Side chains at the interface between a nanobody and NarL

The binder covers a largely hydrophobic helix face and its flanking loops on NarL, the bacterial nitrate/nitrite response regulator protein. All structures and binding changes here are computed predictions, not laboratory measurements.

Target sequence: MATRPGSIDELTPREMDVLRLLGQGLPNRQIAARLDINERTVKYHVSAILAKLEASNRTEAIMRAIERGLITLEG

Starting nanobody: EVQLVESGGGLVQPGGSLRLSCAASDYISNFPILGWYRQAPGKGREFVAAIFRGDNTDYADSVKGRFTISRDNSKNTVYLQMNSLRAEDTAVYYCAAATGGRNSRVYWGQGTQVTVSS

In silico complex, binder last:
């Protein structure tokens, strides 16, 4: 079944973990270290997040997620 | 409440440069993300550039190498240096600030017009 544009209900728990770390401004290498996975796996998650949030880059995805109330940033 | 006020827009010839400024009503060092977006008439708001608390930056592909985001915490100001301007850069440019904490949100300025025309 085709996913609906802009739906966050399509993000997996791991994709949510990655998205929160993206919101801290961490490069993929540091995200990989924090989650104890390889950087290639982080890149795959970022690509999926971009597609699901219909964002052209990681920062647009983060900002859309904040505006939609899907994540919060560290204060 | 956070207030953001953009300035520095104007009319410029293709190939020209402009520097936009965004003054914030709160310490900009407190925001995890500061950024610039733009909106041409009849189009949606498009990401341009962002600077994170740790000074990492990100840019839309269409502006990489031509635009530079920076900040001066002592002046509570975010800048967008725009070089090699093109007609497609014509838009209202908005400053954005994302707050942290339990109730993260994005604040937007009122915008400043940039027009690139021969």
């Amino acid at each position: 079944m085709a996913t609906r544009p802009g739906s966050i209900d399509e993000l997996t728990p791991r994709e949510m973990d990655v998205l929160r770390l993206l919101g801290q401004g961490l490069p993929n290498r540091q995200i990989a270290a924090r989650l104890d996975i390889n950087e290639r796996t982080v890149k795959y998650h970022v690509s999926a997040i971009l597609a699901k949030l219909e964002a052209s880059n990681r920062t647009e995805a983060i900002m859309r997620a904040i505006e939609r109330g899907l994540i919060t940033l560290e204060g | 409440e956070v207030q953001l006020v953009e300035s520095g827009g104007g009319l410029v010839q293709p190939g020209g440069s402009l520097r936009l400024s965004c003054a914030a009503s709160d310490y900009i060092s407190n925001f995890p993300i500061l950024g610039w977006y733009r909106q041409a008439p009849g189009k949606g708001r498009e990401f341009v550039a962002a600077i994170f608390r740790g000074d990492n930056t990100d840019y839309a592909d269409s502006v990489k190498g031509r635009f530079t985001i920076s900040r001066d915490n002592s002046k509570n100001t975010v800048y967008l240096q725009m070089n090699s301007l093109r007609a497609e850069d014509t838009a209202v440019y908005y400053c954005a600030a994302a707050t942290g904490g339990r109730n993260s949100r994005v604040y937007w300025g009122q915008g400043t017009q940039v027009t690139v025309s021969s």

Numbering runs sequentially along each chain, not by an antibody scheme. Every substitution is in the binder, whose variable loops are CDR1, CDR2 and CDR3. Each trial is made on the running best and compared with it.

1. If I introduce Thr99Phe+Ser104Glu, does predicted binding go down? Yes, it drops. In CDR3, Ser104 rests against target Thr72 and hydrogen-bonds to the backbone of target Leu73. Glutamate keeps the packing but loses the bond, plausibly because it lacks serine's hydroxyl. Phe99 gives up threonine's faint contact with target Leu73, and the bond from framework Trp108 to target Glu67 also goes. Either substitution could be responsible, and neither is kept.

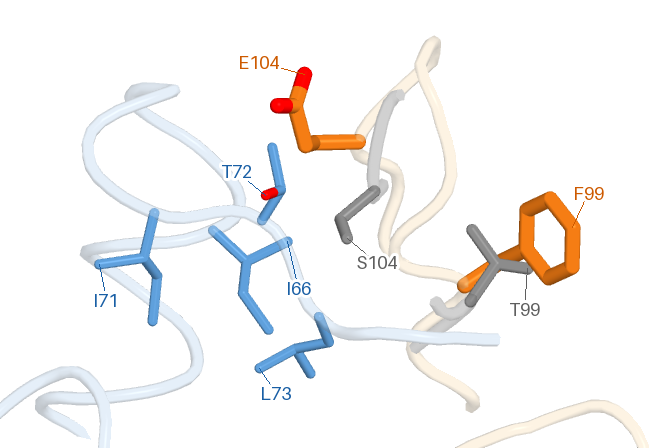
Thr99Phe+Ser104Glu near target Ile66, Thr72 and Leu73, with old side chains gray, new ones orange and target residues blue. Each close-up shows one of several predicted models, with close polar atoms joined by dashes; a bond that most other predictions lack is treated as absent in the text.

2. Does Ser104Thr+Val106Ile make the modelled binder stickier to the target? Yes, it is predicted to be stickier. Threonine retains a hydroxyl and the bond to the target Leu73 backbone, and with its extra methyl it packs against target Ile66 and Leu73 as well as Thr72. Ile106, also in CDR3, meets target Met63, Ile66 and Glu67 as valine does, perhaps filling the space better. The pair is carried forward despite losing the bond from binder Trp108 to target Glu67.

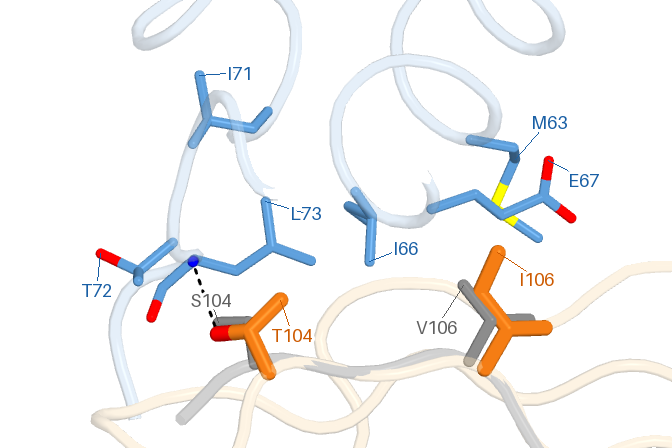
Ser104Thr+Val106Ile beside target Met63, Ile66, Glu67, Thr72 and Leu73.

3. If Ile33Val goes into the binder, is the modelled complex more or less stable? Less stable. Ile33 in CDR1 lies against target Leu73, whereas valine, a carbon shorter, only grazes target Met63 and Leu73. This hydrophobic patch seems to need the longer reach, and Ile33 stays.

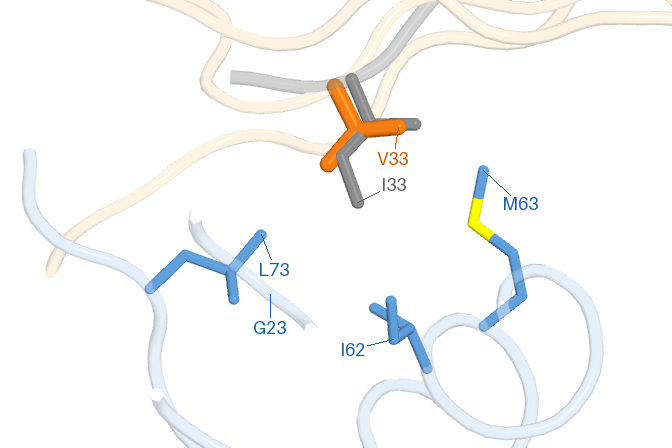
Ile33Val with target Ile62, Met63 and Leu73.

4. Which better describes the Pro32Leu+Ile33His variant: a stronger predicted binder than the running best, or a weaker one? A far weaker one. Both original CDR1 residues lean on target Leu73. The variant cannot be placed reliably, so its contacts are unknown. Losing proline may loosen the loop, and polar histidine may suit a leucine neighbour poorly. Both are discarded.

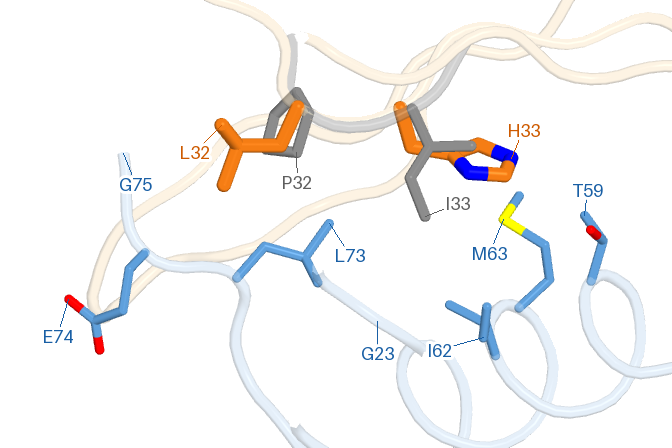
Pro32Leu+Ile33His with target Thr59, Ile62, Met63 and Leu73.

5. Would Phe52Pro hurt how this binder sticks to the target? No, it is actually predicted to help. Phe52 in CDR2 covers target Gly25 and Ile62, while proline only brushes target Thr59. However, binder Ile33 now reaches target Thr59 and Ile62, and framework Phe47 trades target Thr59 for Glu60. Removing the bulky ring may let the binder settle against the helix, outweighing a lost hydrogen bond from binder Asn56 to the target Gly25 backbone. Pro52 joins the running best.

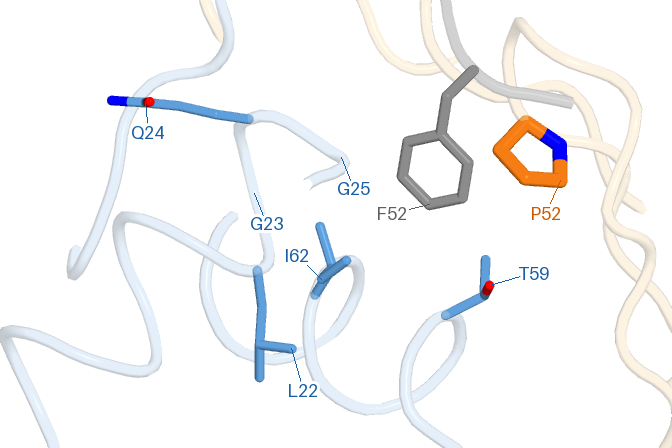
Phe52Pro near target Gly25, Thr59 and Ile62.

6. If I introduce Pro52Leu+Thr104Ile, does computed binding go down? Yes, it drops sharply. Pro52 sits lightly by target Thr59, and Thr104 bonds to the target Leu73 backbone. No dependable arrangement emerges for the variant. Isoleucine has no hydroxyl for that bond, and leucine restores bulk at position 52, so either could be at fault. Neither is adopted.

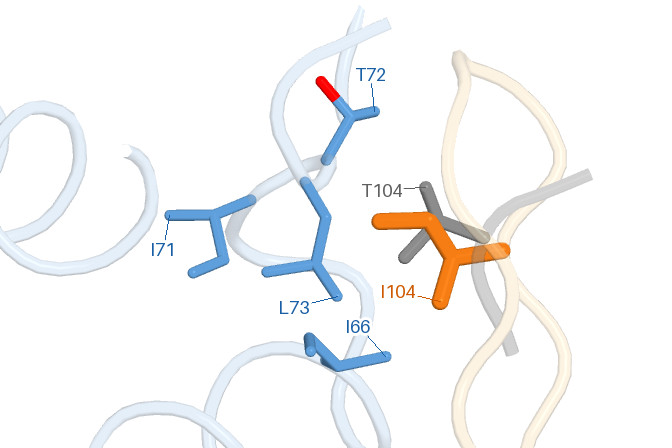
Thr104Ile with target Ile66, Ile71, Thr72 and Leu73.

7. Does Ile106Val make the modelled binder stickier? No, it is predicted to be much less sticky. Both side chains touch target Met63, Ile66 and Glu67, so the contact partners do not explain the difference. This reversal does isolate Ile106 as important in the current design, perhaps because its extra carbon fits more snugly against the helix. Isoleucine remains.

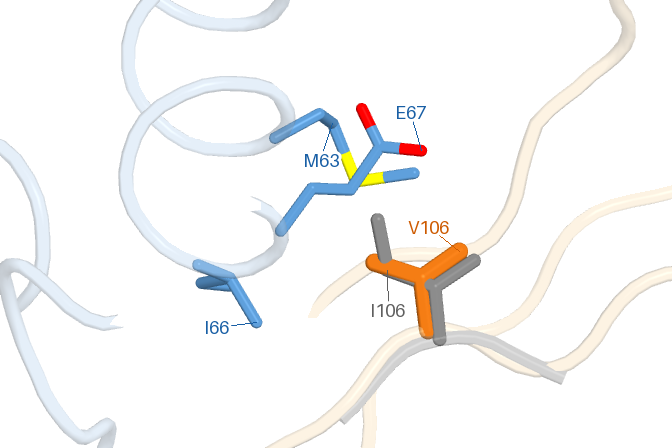
Ile106Val against target Met63, Ile66 and Glu67.

8. With Pro32Leu+Ala98Phe in the binder, is the predicted complex more or less stable? Far less stable. Pro32 contacts target Leu73, and Ala98 in CDR3 lies just within reach of target Met63, Ile66 and Leu73. A phenyl ring might crowd that space, or leucine might reshape CDR1, but the variant's placement is too uncertain to tell. The pair is dropped.

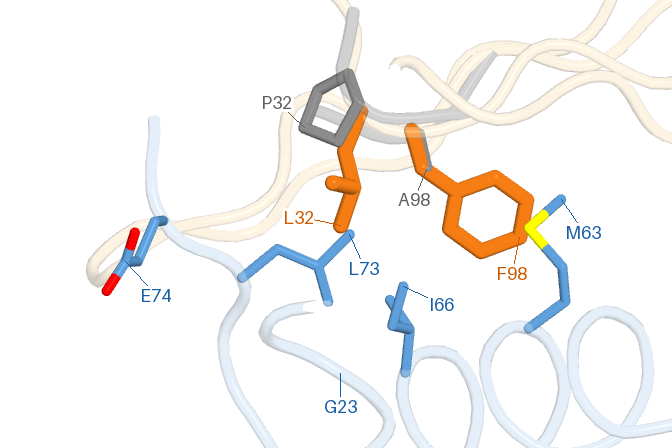
Pro32Leu+Ala98Phe laid onto the earlier design's pose, with target Met63, Ile66 and Leu73.

9. Is Ile33Gly+Arg53Tyr expected to give a stronger binder than the running best, or a weaker one? A much weaker one. Ile33 by now spans target Thr59, Ile62, Met63 and Leu73, while Arg53 in CDR2 hydrogen-bonds to the target Gly75 backbone. Glycine removes a hydrophobic side chain, and tyrosine lacks arginine's charge and flexibility. Either could explain why no trustworthy complex appears, and neither is kept.

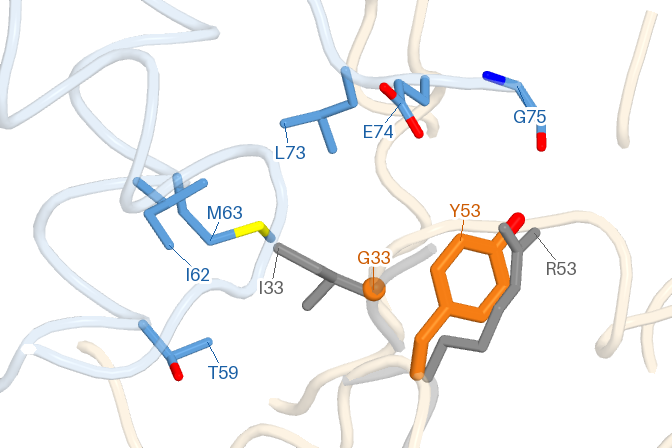
Ile33Gly+Arg53Tyr overlaid on the earlier design's pose, with target Thr59, Ile62, Met63, Leu73 and Gly75.

10. Would Thr99Met+Ile106Leu hurt how this binder sticks? Yes, it is predicted to hurt badly. Met99 loses threonine's light touch on target Leu73. Leu106 still meets target Met63, Ile66 and Glu67, so the contacts hardly account for so large a fall. Leucine branches farther from the backbone than isoleucine and may fit less well, although this trial cannot separate the substitutions. The running best stands.

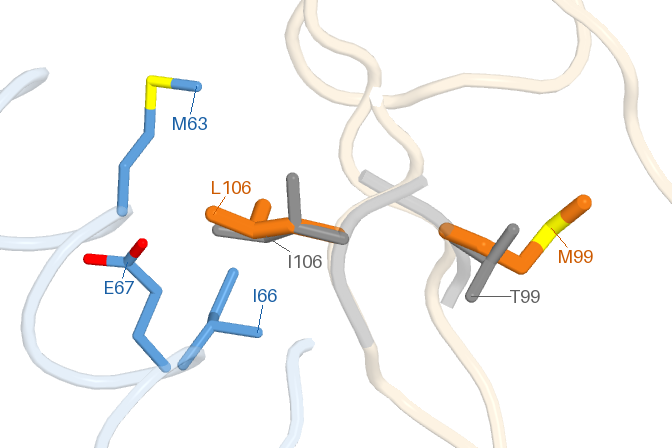
Thr99Met+Ile106Leu with target Met63, Ile66 and Glu67.

11. If I introduce Thr99Gln, does predicted binding go down? No, it holds about steady. Threonine only skims target Leu73 and glutamine finds no lasting partner, so that contact appears dispensable. This points toward Leu106 as the problem in the previous trial, though methionine need not behave like glutamine. Thr99 stays.

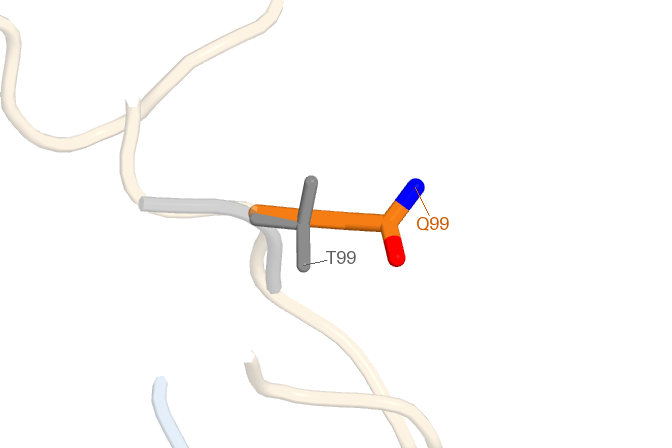
Thr99Gln, with no target residue close enough to be drawn.

12. Does Ala50Val+Ala96Gly make the modelled binder stickier? No, it is computed to be far less sticky. Ala50 in CDR2 sits against target Thr59, and Ala96 at the base of CDR3 just reaches target Met63. The new contacts cannot be established. Valine may be too large for the gap, or glycine may make the loop's base too mobile. Both alanines are retained.

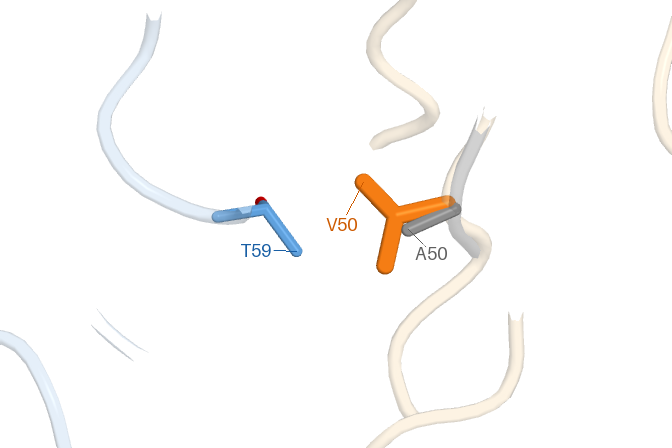
Ala50Val superimposed on the earlier design's pose, beside target Thr59.

13. If Asp58Asn+Gly101His goes in, is the modelled complex more or less stable? Much less stable. Asp58 in CDR2 hydrogen-bonds to both the backbone and side chain of target Thr59, near the start of a helix, where negative charge is generally welcome. Gly101 in CDR3 pairs backbone to backbone with target Leu73. The variant has no convincing placement, possibly because asparagine removes the charge or histidine strains the loop. Neither is carried forward.

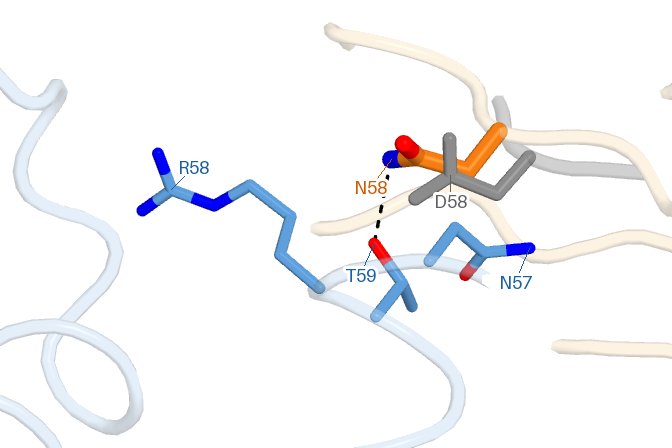
Asp58Asn beside target Asn57, Arg58 and Thr59.

14. Which describes Gly100Tyr+Ile106Phe: a stronger predicted binder than the running best, or a weaker one? Weaker by a wide margin. Binder Gly100 skirts the target's Leu73 to Gly75 tail, and Ile106 lies on the target helix. Aromatic rings at these CDR3 sites may be too bulky, though there is no reliable structure to confirm crowding. The pair is set aside.

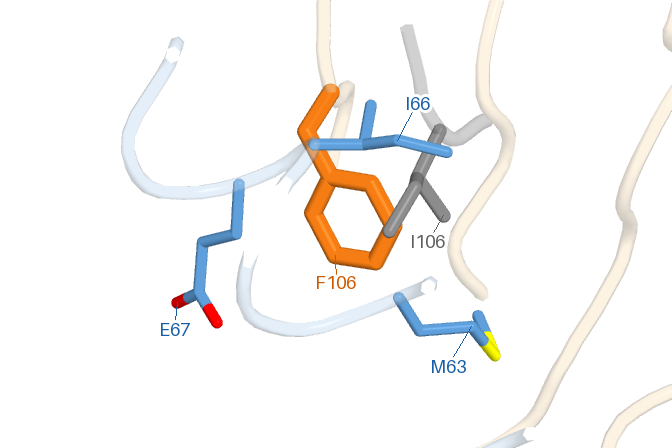
Ile106Phe with target Met63, Ile66 and Glu67.

15. Would Ile33Thr+Arg53Thr hurt the binder's hold on the target? Yes, a large loss is predicted. Where the variant sits is unclear. Threonine is shorter and more polar than Ile33, a likely disadvantage beside target Ile62, Met63 and Leu73. At position 53 it may be too short to reach the target Gly75 backbone as arginine does. Neither substitution survives.

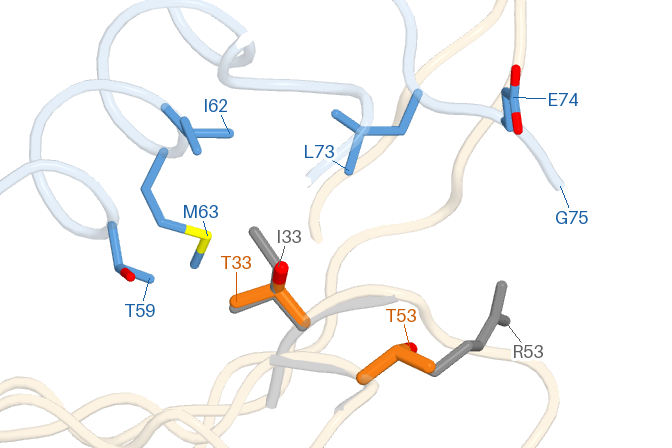
Ile33Thr+Arg53Thr laid onto the earlier design's pose, with target Ile62, Met63, Leu73 and Gly75.

16. If I introduce Gly101Ser+Arg105Ile, does predicted binding go down? Yes, it falls steeply. Gly101's backbone bond with target Leu73 gives way to glancing contacts with target Thr72, Leu73 and Glu74. Ile105 loses arginine's marginal contact with target Ile66, while binder Arg102 gains packing on target Glu74. The backbone pairing may need glycine's flexibility, which would also fit the histidine trial, but position 101 is not isolated in either. The running best is unchanged.

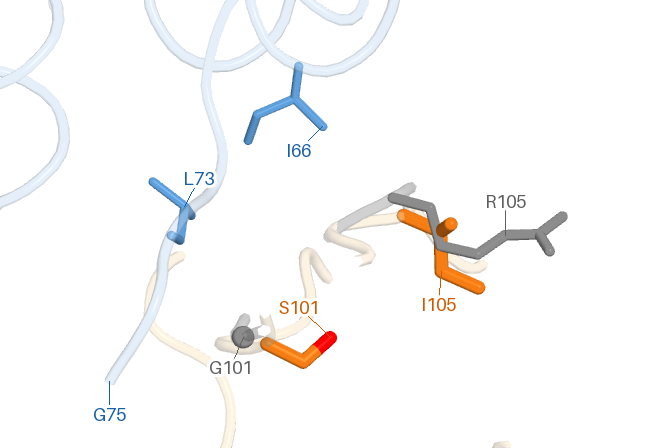
Gly101Ser+Arg105Ile with target Ile66, Leu73 and Gly75.

17. Does Gly54Leu+Gly100Ala make the modelled binder stickier? Yes, it is predicted to be stickier. Leu54 in CDR2 brushes target Gly25, where glycine has no steady partner, and Ala100 grazes the target's tail as glycine does. Elsewhere, binder Asp55 gains a salt bridge with target Arg58 and binder Pro52 settles onto target Thr59, while binder Phe47 and Ala50 release target Asn57 and Thr59, respectively. Replacing glycines may steady the loops in a useful shape. The substitutions share the credit and are both kept.

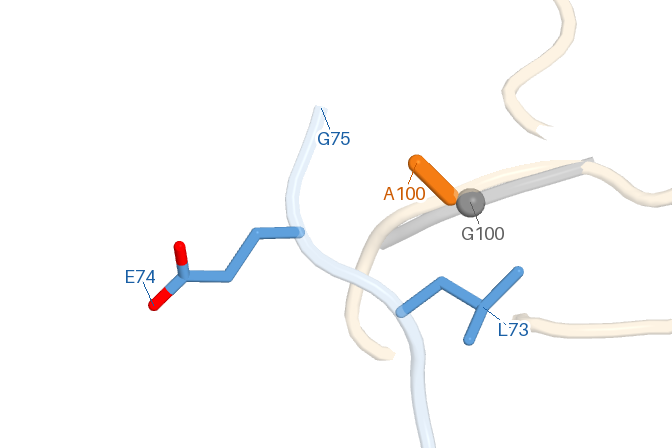
Gly100Ala beside target Leu73, Glu74 and Gly75.

18. If Pro52Phe goes into the binder, is the predicted complex more or less stable? Less stable. The ring regains target Gly25 and Ile62 in place of proline's contact with Thr59, but binder Ile33 loses target Thr59 and Ile62. Binder Phe47 moves from target Glu60 to Asn57 and Thr59, and binder Arg53 gains a bond to the target Glu74 backbone. This largely mirrors trial 5, suggesting that phenylalanine keeps Ile33 from part of the helix. Proline stays.

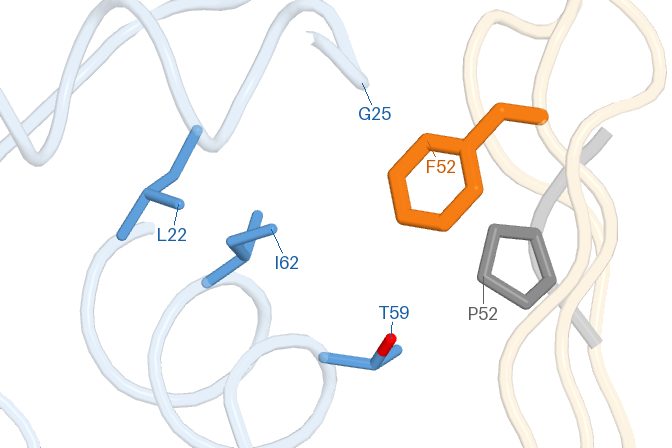
Pro52Phe near target Gly25, Thr59 and Ile62.

The overall best design comes from trial 17 and carries Phe52Pro+Gly54Leu+Gly100Ala+Ser104Thr+Val106Ile. It is predicted to bind far better than the starting nanobody, and its interface is modelled with confidence.

Final sequence: EVQLVESGGGLVQPGGSLRLSCAASDYISNFPILGWYRQAPGKGREFVAAIPRLDNTDYADSVKGRFTISRDNSKNTVYLQMNSLRAEDTAVYYCAAATAGRNTRIYWGQGTQVTVSS

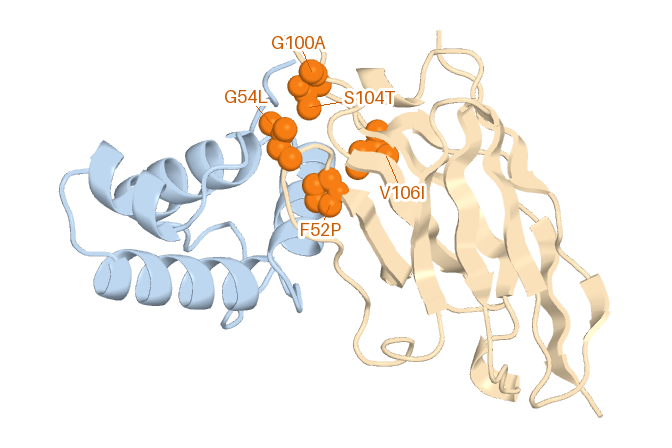
The whole final complex, with the target pale blue, the binder pale orange and side chains that differ from the start as orange spheres.

What does this target want from a binder? The predictions favor closely fitted aliphatic side chains over target Ile62, Met63, Ile66 and Leu73. The clearest cases are isoleucine at binder positions 33 and 106, where even valine is worse. At position 52 they favor proline over phenylalanine, apparently because it lets Ile33 cover more of the helix.

Around that core, the favored design has polar links at both ends. At one, binder Asp58 bonds to target Thr59 and binder Asp55 pairs with target Arg58. At the other, binder Gly101, Thr104 and Arg53 hold the backbone of the target's tail, with binder Pro32 resting on target Leu73. Support for these residues, as for binder Leu54 and Ala100, comes only from modelled contacts and paired substitutions. Binder position 99 tolerates glutamine.

The predictions argue against shortening either isoleucine and, less certainly, against enlarging binder Ala50, Ala98 or Gly101, removing the hydroxyl at 104, or neutralizing binder Asp58.